Nanobody design against ribonuclease VapC

The target was ribonuclease VapC from an Actinomycetes bacterium, a member of a family known as the toxins of bacterial toxin-antitoxin systems. The site comprised a helix near the N-terminus, the strand and loop at the C-terminus, and a few neighboring residues.

Target sequence: MIVYLDTSALVKALIEEEGSEVAAVLWSEADGIYSSRLAYPEARAALAASLRGNRSNIQQHREARTELERRWMQLSIVEVSPEVAGAAGEVAEEYGLGGYDAVHLASAFASGGGDITLVTWDRDLAQAGSRAGLGVAPALHL

Starting nanobody: QVQLVESGGGLVQAGGSLRLSCAASGSSISSNLMGWYRQAPGKQRELVAAIGSKGYAKYADSVKGRFTLSRDNAKNTVYLQMNSLKPEDTAVYYCNVLTGSDYWGQGTQVTVSS

All structures and binding outcomes here were computed, and none was measured experimentally. Residues are numbered sequentially along each chain, without an antibody numbering scheme. Each mutant was made from the best design so far and compared with it. The starting nanobody could not be placed on the target with confidence.

K54R, in CDR2, scored about level with the starting design and was not kept. Arg54 was modelled with a backbone hydrogen bond to target Glu29, but a bond of that kind does not require arginine, and exchanging one positive side chain for another brought no evident gain.

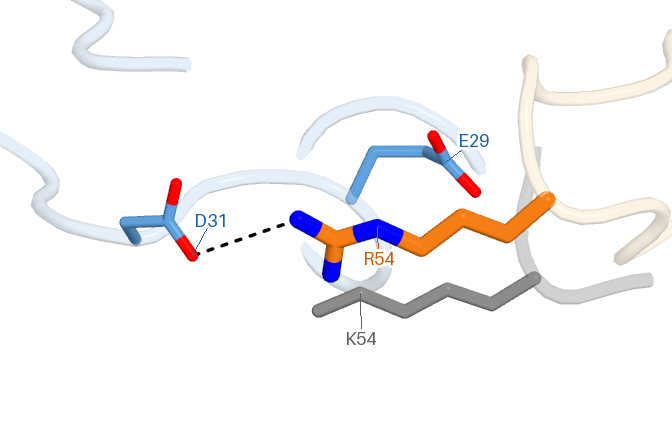
K54R near target Glu29 and Asp31, with the old side chain in gray, the new one in orange and target residues in blue. Throughout, dashed lines are the polar contacts of just the one model drawn; the text goes by what most predictions agree on, which may be fewer bonds.

The double mutant S53D and K54N scored below the starting design. Neither had a reliable pose, so contacts could not explain the difference. Together the mutations made CDR2 more negative, which may have suited the acidic residues of the site poorly.

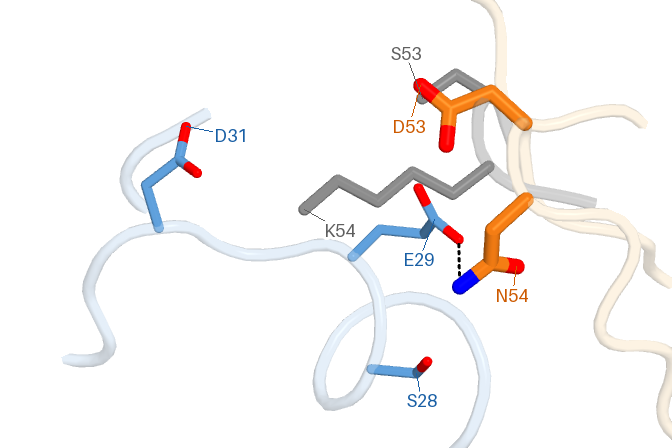
S53D and K54N with target Ser28, Glu29 and Asp31.

D102N, in CDR3, was strongly favored by the calculation and became the best design so far. The nanobody now had a defined pose, in which Asn102 rested against target Ala139 and hydrogen-bonded to its backbone. An amide can donate a hydrogen bond where a carboxylate cannot, which may have helped settle the loop in this design.

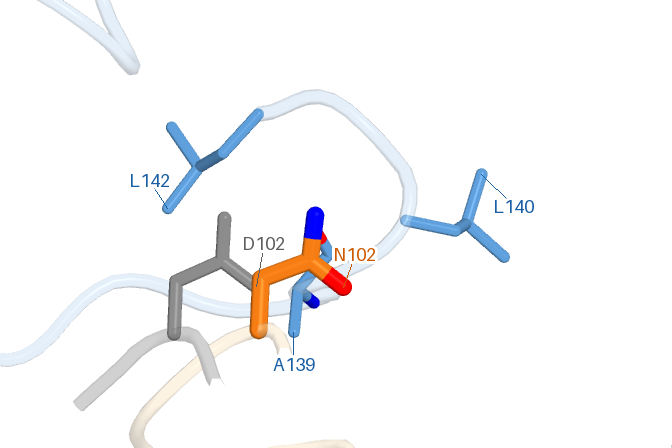
D102N with target Ala139, Leu140 and Leu142.

Y56Q, in CDR2, was expected to reduce affinity sharply. Tyr56 had lain against Val25, Ser28 and Glu29 of the target helix, with a backbone hydrogen bond to Glu29. With glutamine the pose became uncertain, probably because a flexible polar side chain could not replace the broad face of the ring.

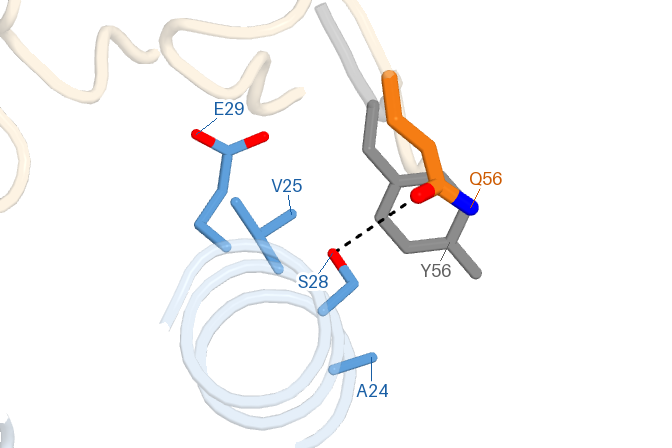
Y56Q with target Ala24, Val25, Ser28 and Glu29.

K54Y scored below the best design so far. Lys54 had formed a salt bridge with target Asp31, besides packing and hydrogen bonding with target Glu29. Tyrosine kept the packing and its own backbone hydrogen bond, but lost the salt bridge and the bond to the Glu29 backbone. Elsewhere, nanobody Glu46 came close to the like-charged target Glu18. The results at position 54 were consistent with a preference for positive charge.

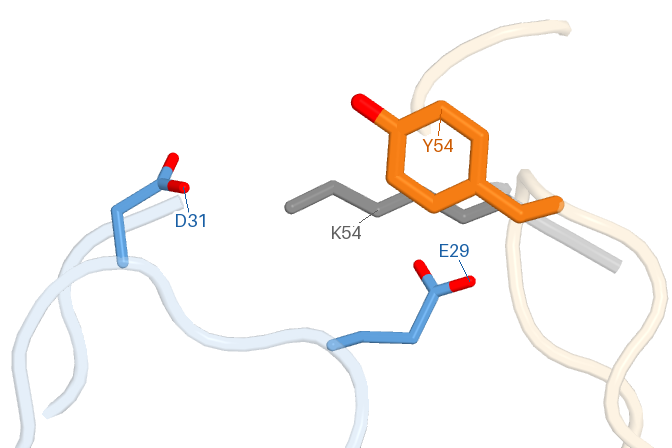
K54Y with target Glu29 and Asp31.

The calculation strongly disfavored G55Y combined with N102L. The backbone of Gly55 had hydrogen-bonded to target Glu29, and Asn102 to the backbone of target Ala139, but the mutant could not be placed reliably. Tyrosine may have strained the CDR2 turn, and leucine has no polar side-chain group, though the two effects could not be separated.

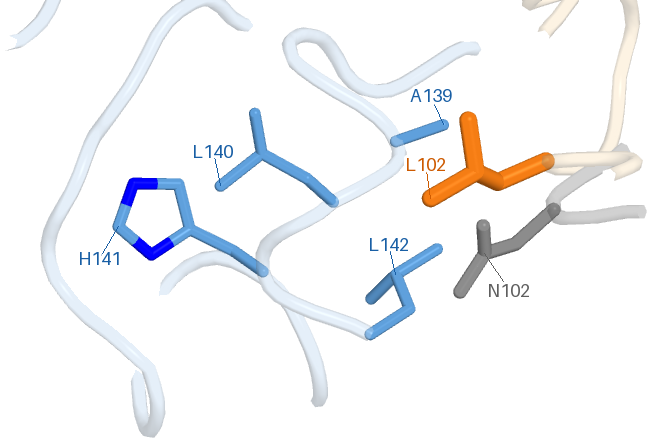
N102L, laid onto the earlier design's pose, with target Ala139, Leu140, His141 and Leu142.

Y56V with T99F scored far below the best design so far. Tyr56 had covered part of the target helix and Thr99, in CDR3, had touched target Met1; the mutant had no dependable pose. Loss of the tyrosine ring could have been enough, although phenylalanine may also have crowded the target.

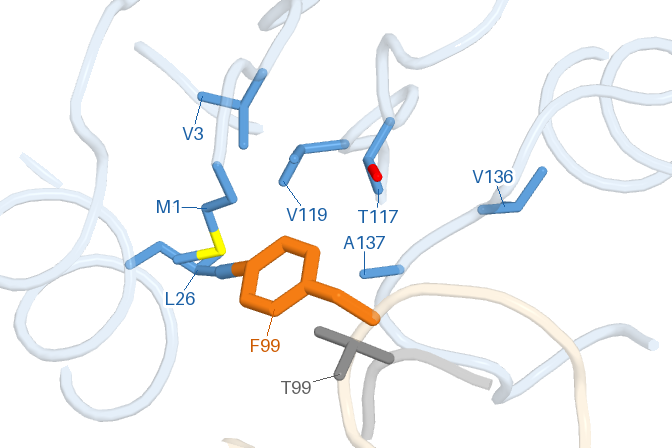
T99F with target Met1, Val3, Leu26, Thr117, Val119, Val136 and Ala137.

L33V together with N102D was expected to enhance affinity, and this mutant became the best design so far. In CDR1, Leu33 had packed against target Val25 and Leu26; the shorter valine kept these contacts and added target Glu29. The restored Asp102 only brushed target Ala139 and Leu142, and Lys54 lost its hydrogen bonds and packing with Glu29. Valine may have fitted the helix more snugly, but it was not tested alone. Asparagine at 102 was evidently not needed in this background.

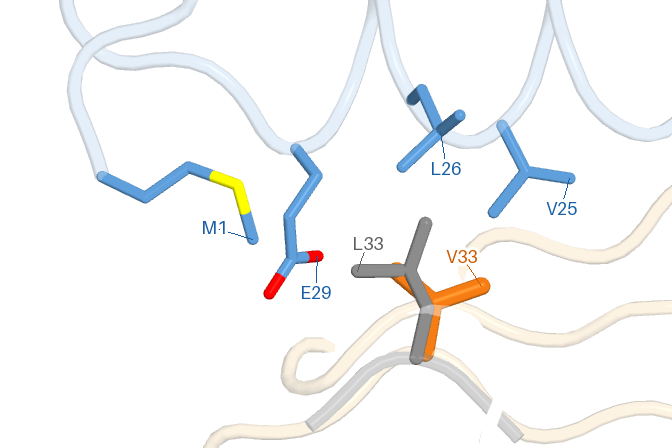
L33V with target Met1, Val25, Leu26 and Glu29.

G52L with L98W was heavily disfavored and left the pose unresolved. Gly52, in CDR2, had just grazed target Val25 and Glu29. Leu98, in CDR3, had packed against target Val22 and made a backbone-to-backbone hydrogen bond with target Ala139. Both mutations added bulk, and either could have held the nanobody away from the surface.

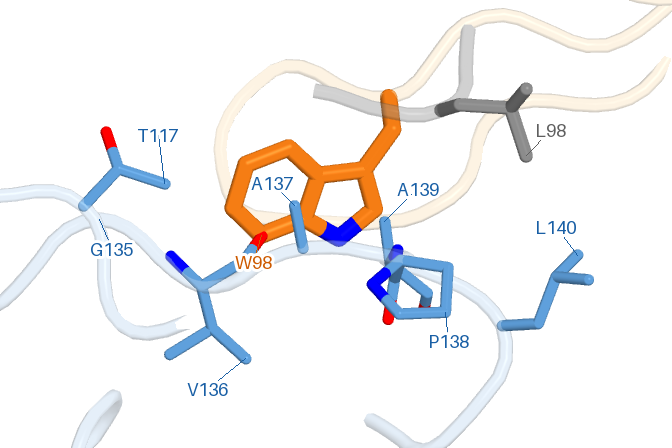
L98W, laid onto the earlier design's pose, with target Thr117 and the stretch from Gly135 to Leu140.

Y56H scored far below the best design so far. Tyr56 had been resting on target Val25 and Ser28, whereas the histidine mutant had no convincing placement. A smaller, more polar ring apparently could not cover this patch, in keeping with the glutamine and valine results.

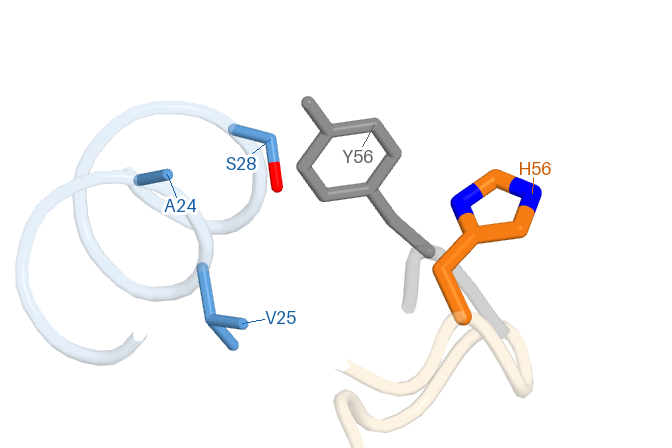
Y56H with target Ala24, Val25 and Ser28.

A large drop in affinity was expected for V33E. Val33 had contacted target Val25, Leu26 and Glu29, and the defined pose disappeared with glutamate. The likely cause was a carboxylate pressed against hydrophobic side chains and next to another negative charge.

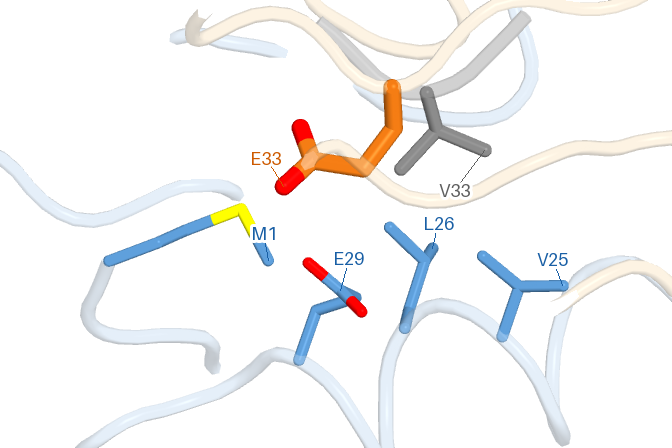
V33E with target Met1, Val25, Leu26 and Glu29.

The CDR3 pair T99L and G100R was strongly disfavored by the calculation. Thr99 had packed against target Met1, while Gly100 had lightly touched target Val136 and Ala139. No reliable pose remained, suggesting that the loop did not accommodate one or both larger residues.

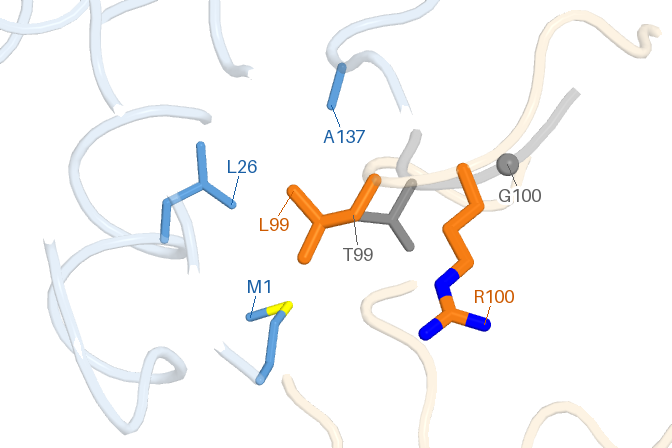
T99L and G100R with target Met1, Leu26 and Ala137.

G52E scored far below the best design so far and could not be docked with confidence. Gly52 had made only faint contact with target Val25 and Glu29, but may have mattered by leaving room for the helix. Glutamate, like leucine earlier, would have filled that room, and it also brought a negative charge toward Glu29.

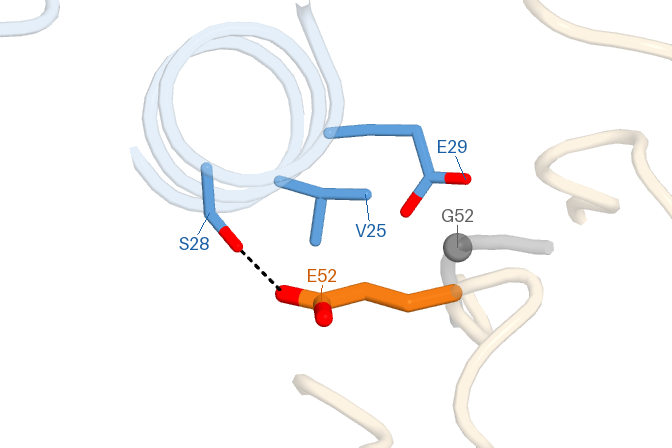
G52E with target Val25, Ser28 and Glu29.

T99F with G100M was expected to reduce affinity greatly. The pose that had set Thr99 against target Met1, and Gly100 near target Val136 and Ala139, gave way to an uncertain one. Both new side chains were uncharged, so size or loop shape seemed the likelier problem.

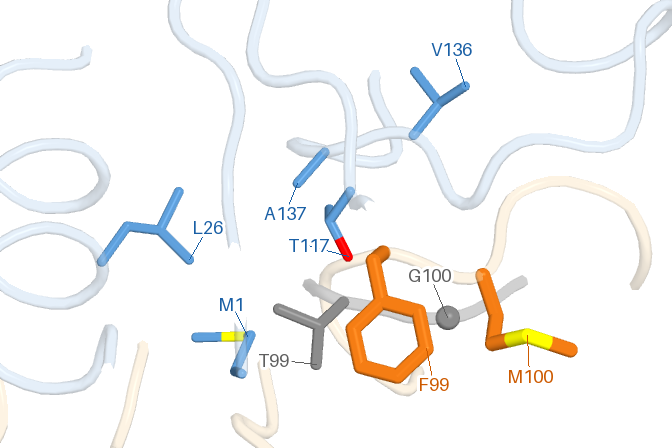
T99F and G100M with target Met1, Leu26, Thr117, Val136 and Ala137.

The calculation heavily disfavored I51V with G100L. Position 51, in CDR2, barely reached target Val25 with either residue. Leu100 kept the glycine's light contact with target Ala139 but not that with Val136, and neighboring Thr99 came off target Met1. This hinted at a reshaped CDR3, although these modest changes did not fully explain so large a drop.

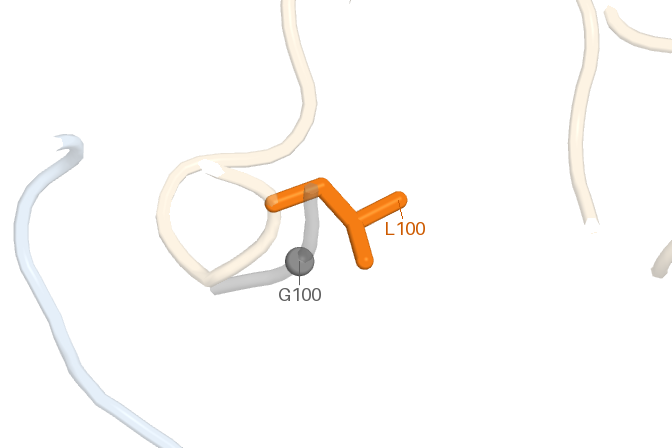
G100L, with no target residue close enough to be drawn.

I51M with N96D scored above the best design so far and replaced it. Met51 only grazed target Val25, as isoleucine had. In CDR3, Asn96 had made no consistent target contact, whereas Asp96 hydrogen-bonded to target His141, a plausible partner for a carboxylate. Tyr56 also gained packing against target Ala24. Either change could have contributed, since neither mutation was tested alone.

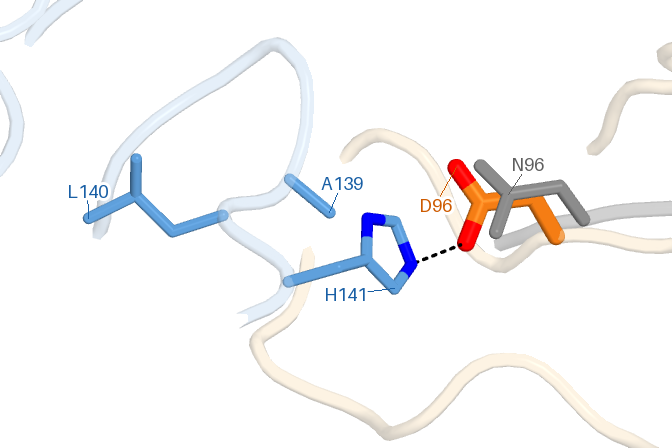
N96D with target Ala139, Leu140 and His141.

G100S was disfavored by the calculation. Glycine had lightly touched target Val136 and Ala139, and serine just as lightly touched Ala139 and His141, so the contacts explained little. Since every mutant replacing Gly100 scored lower, the loop may have relied on a backbone shape that glycine adopts most easily.

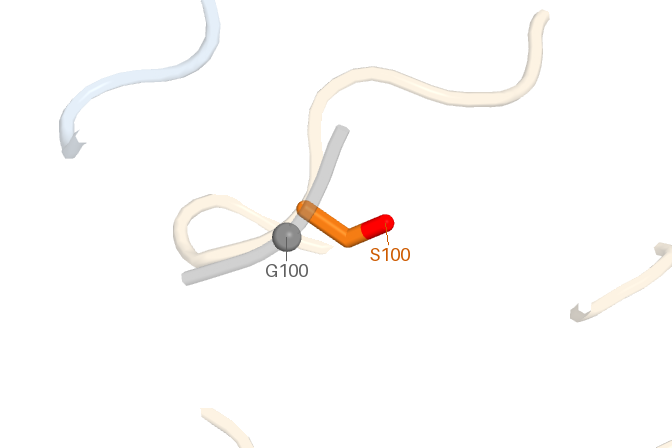
G100S, with no target residue near enough to be drawn.

The best design overall carried L33V, I51M and N96D, with position 102 back at its original aspartate. It scored far above the starting nanobody and had a confidently predicted interface.

Final nanobody: QVQLVESGGGLVQAGGSLRLSCAASGSSISSNVMGWYRQAPGKQRELVAAMGSKGYAKYADSVKGRFTLSRDNAKNTVYLQMNSLKPEDTAVYYCDVLTGSDYWGQGTQVTVSS

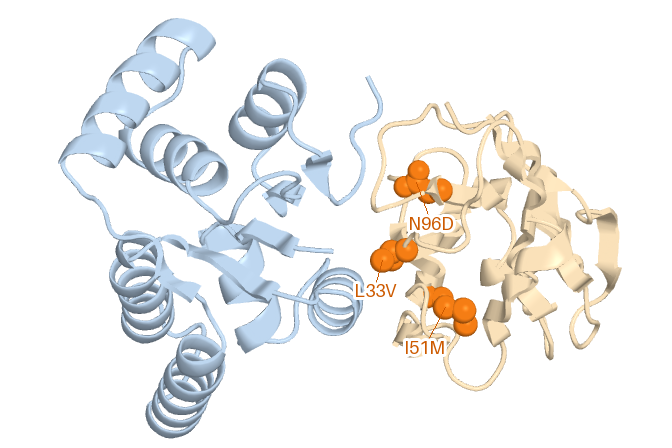
The final complex, with the target in pale blue, the nanobody in pale orange and side chains that differ from the start as orange spheres.

Against the target helix from Glu21 to Glu29, the predictions favored a compact hydrophobic residue at nanobody position 33 and tyrosine at 56. In the final model, framework Leu47 and CDR2 Lys58 extended this packing to target Glu21. At the acidic end of the helix, nanobody Ser53 hydrogen-bonded to target Glu29, and a positive side chain at 54 was preferred beside target Asp31.

CDR3 held the other side of the site, with Leu98 against target Val22 and bonded to the Ala139 backbone, and Thr99 against target Met1. Target His141 was met by hydrogen-bonding partners: nanobody Asp96, Asp102 and framework Trp104, which also packed against it.

The predictions argued against negative charge at nanobody positions 33 and 52, against losing Tyr56 or the positive charge at 54, and against replacing Gly52 or Gly100. Larger residues at 55, 98 and 99 were also disfavored, though they were tested only alongside other mutations.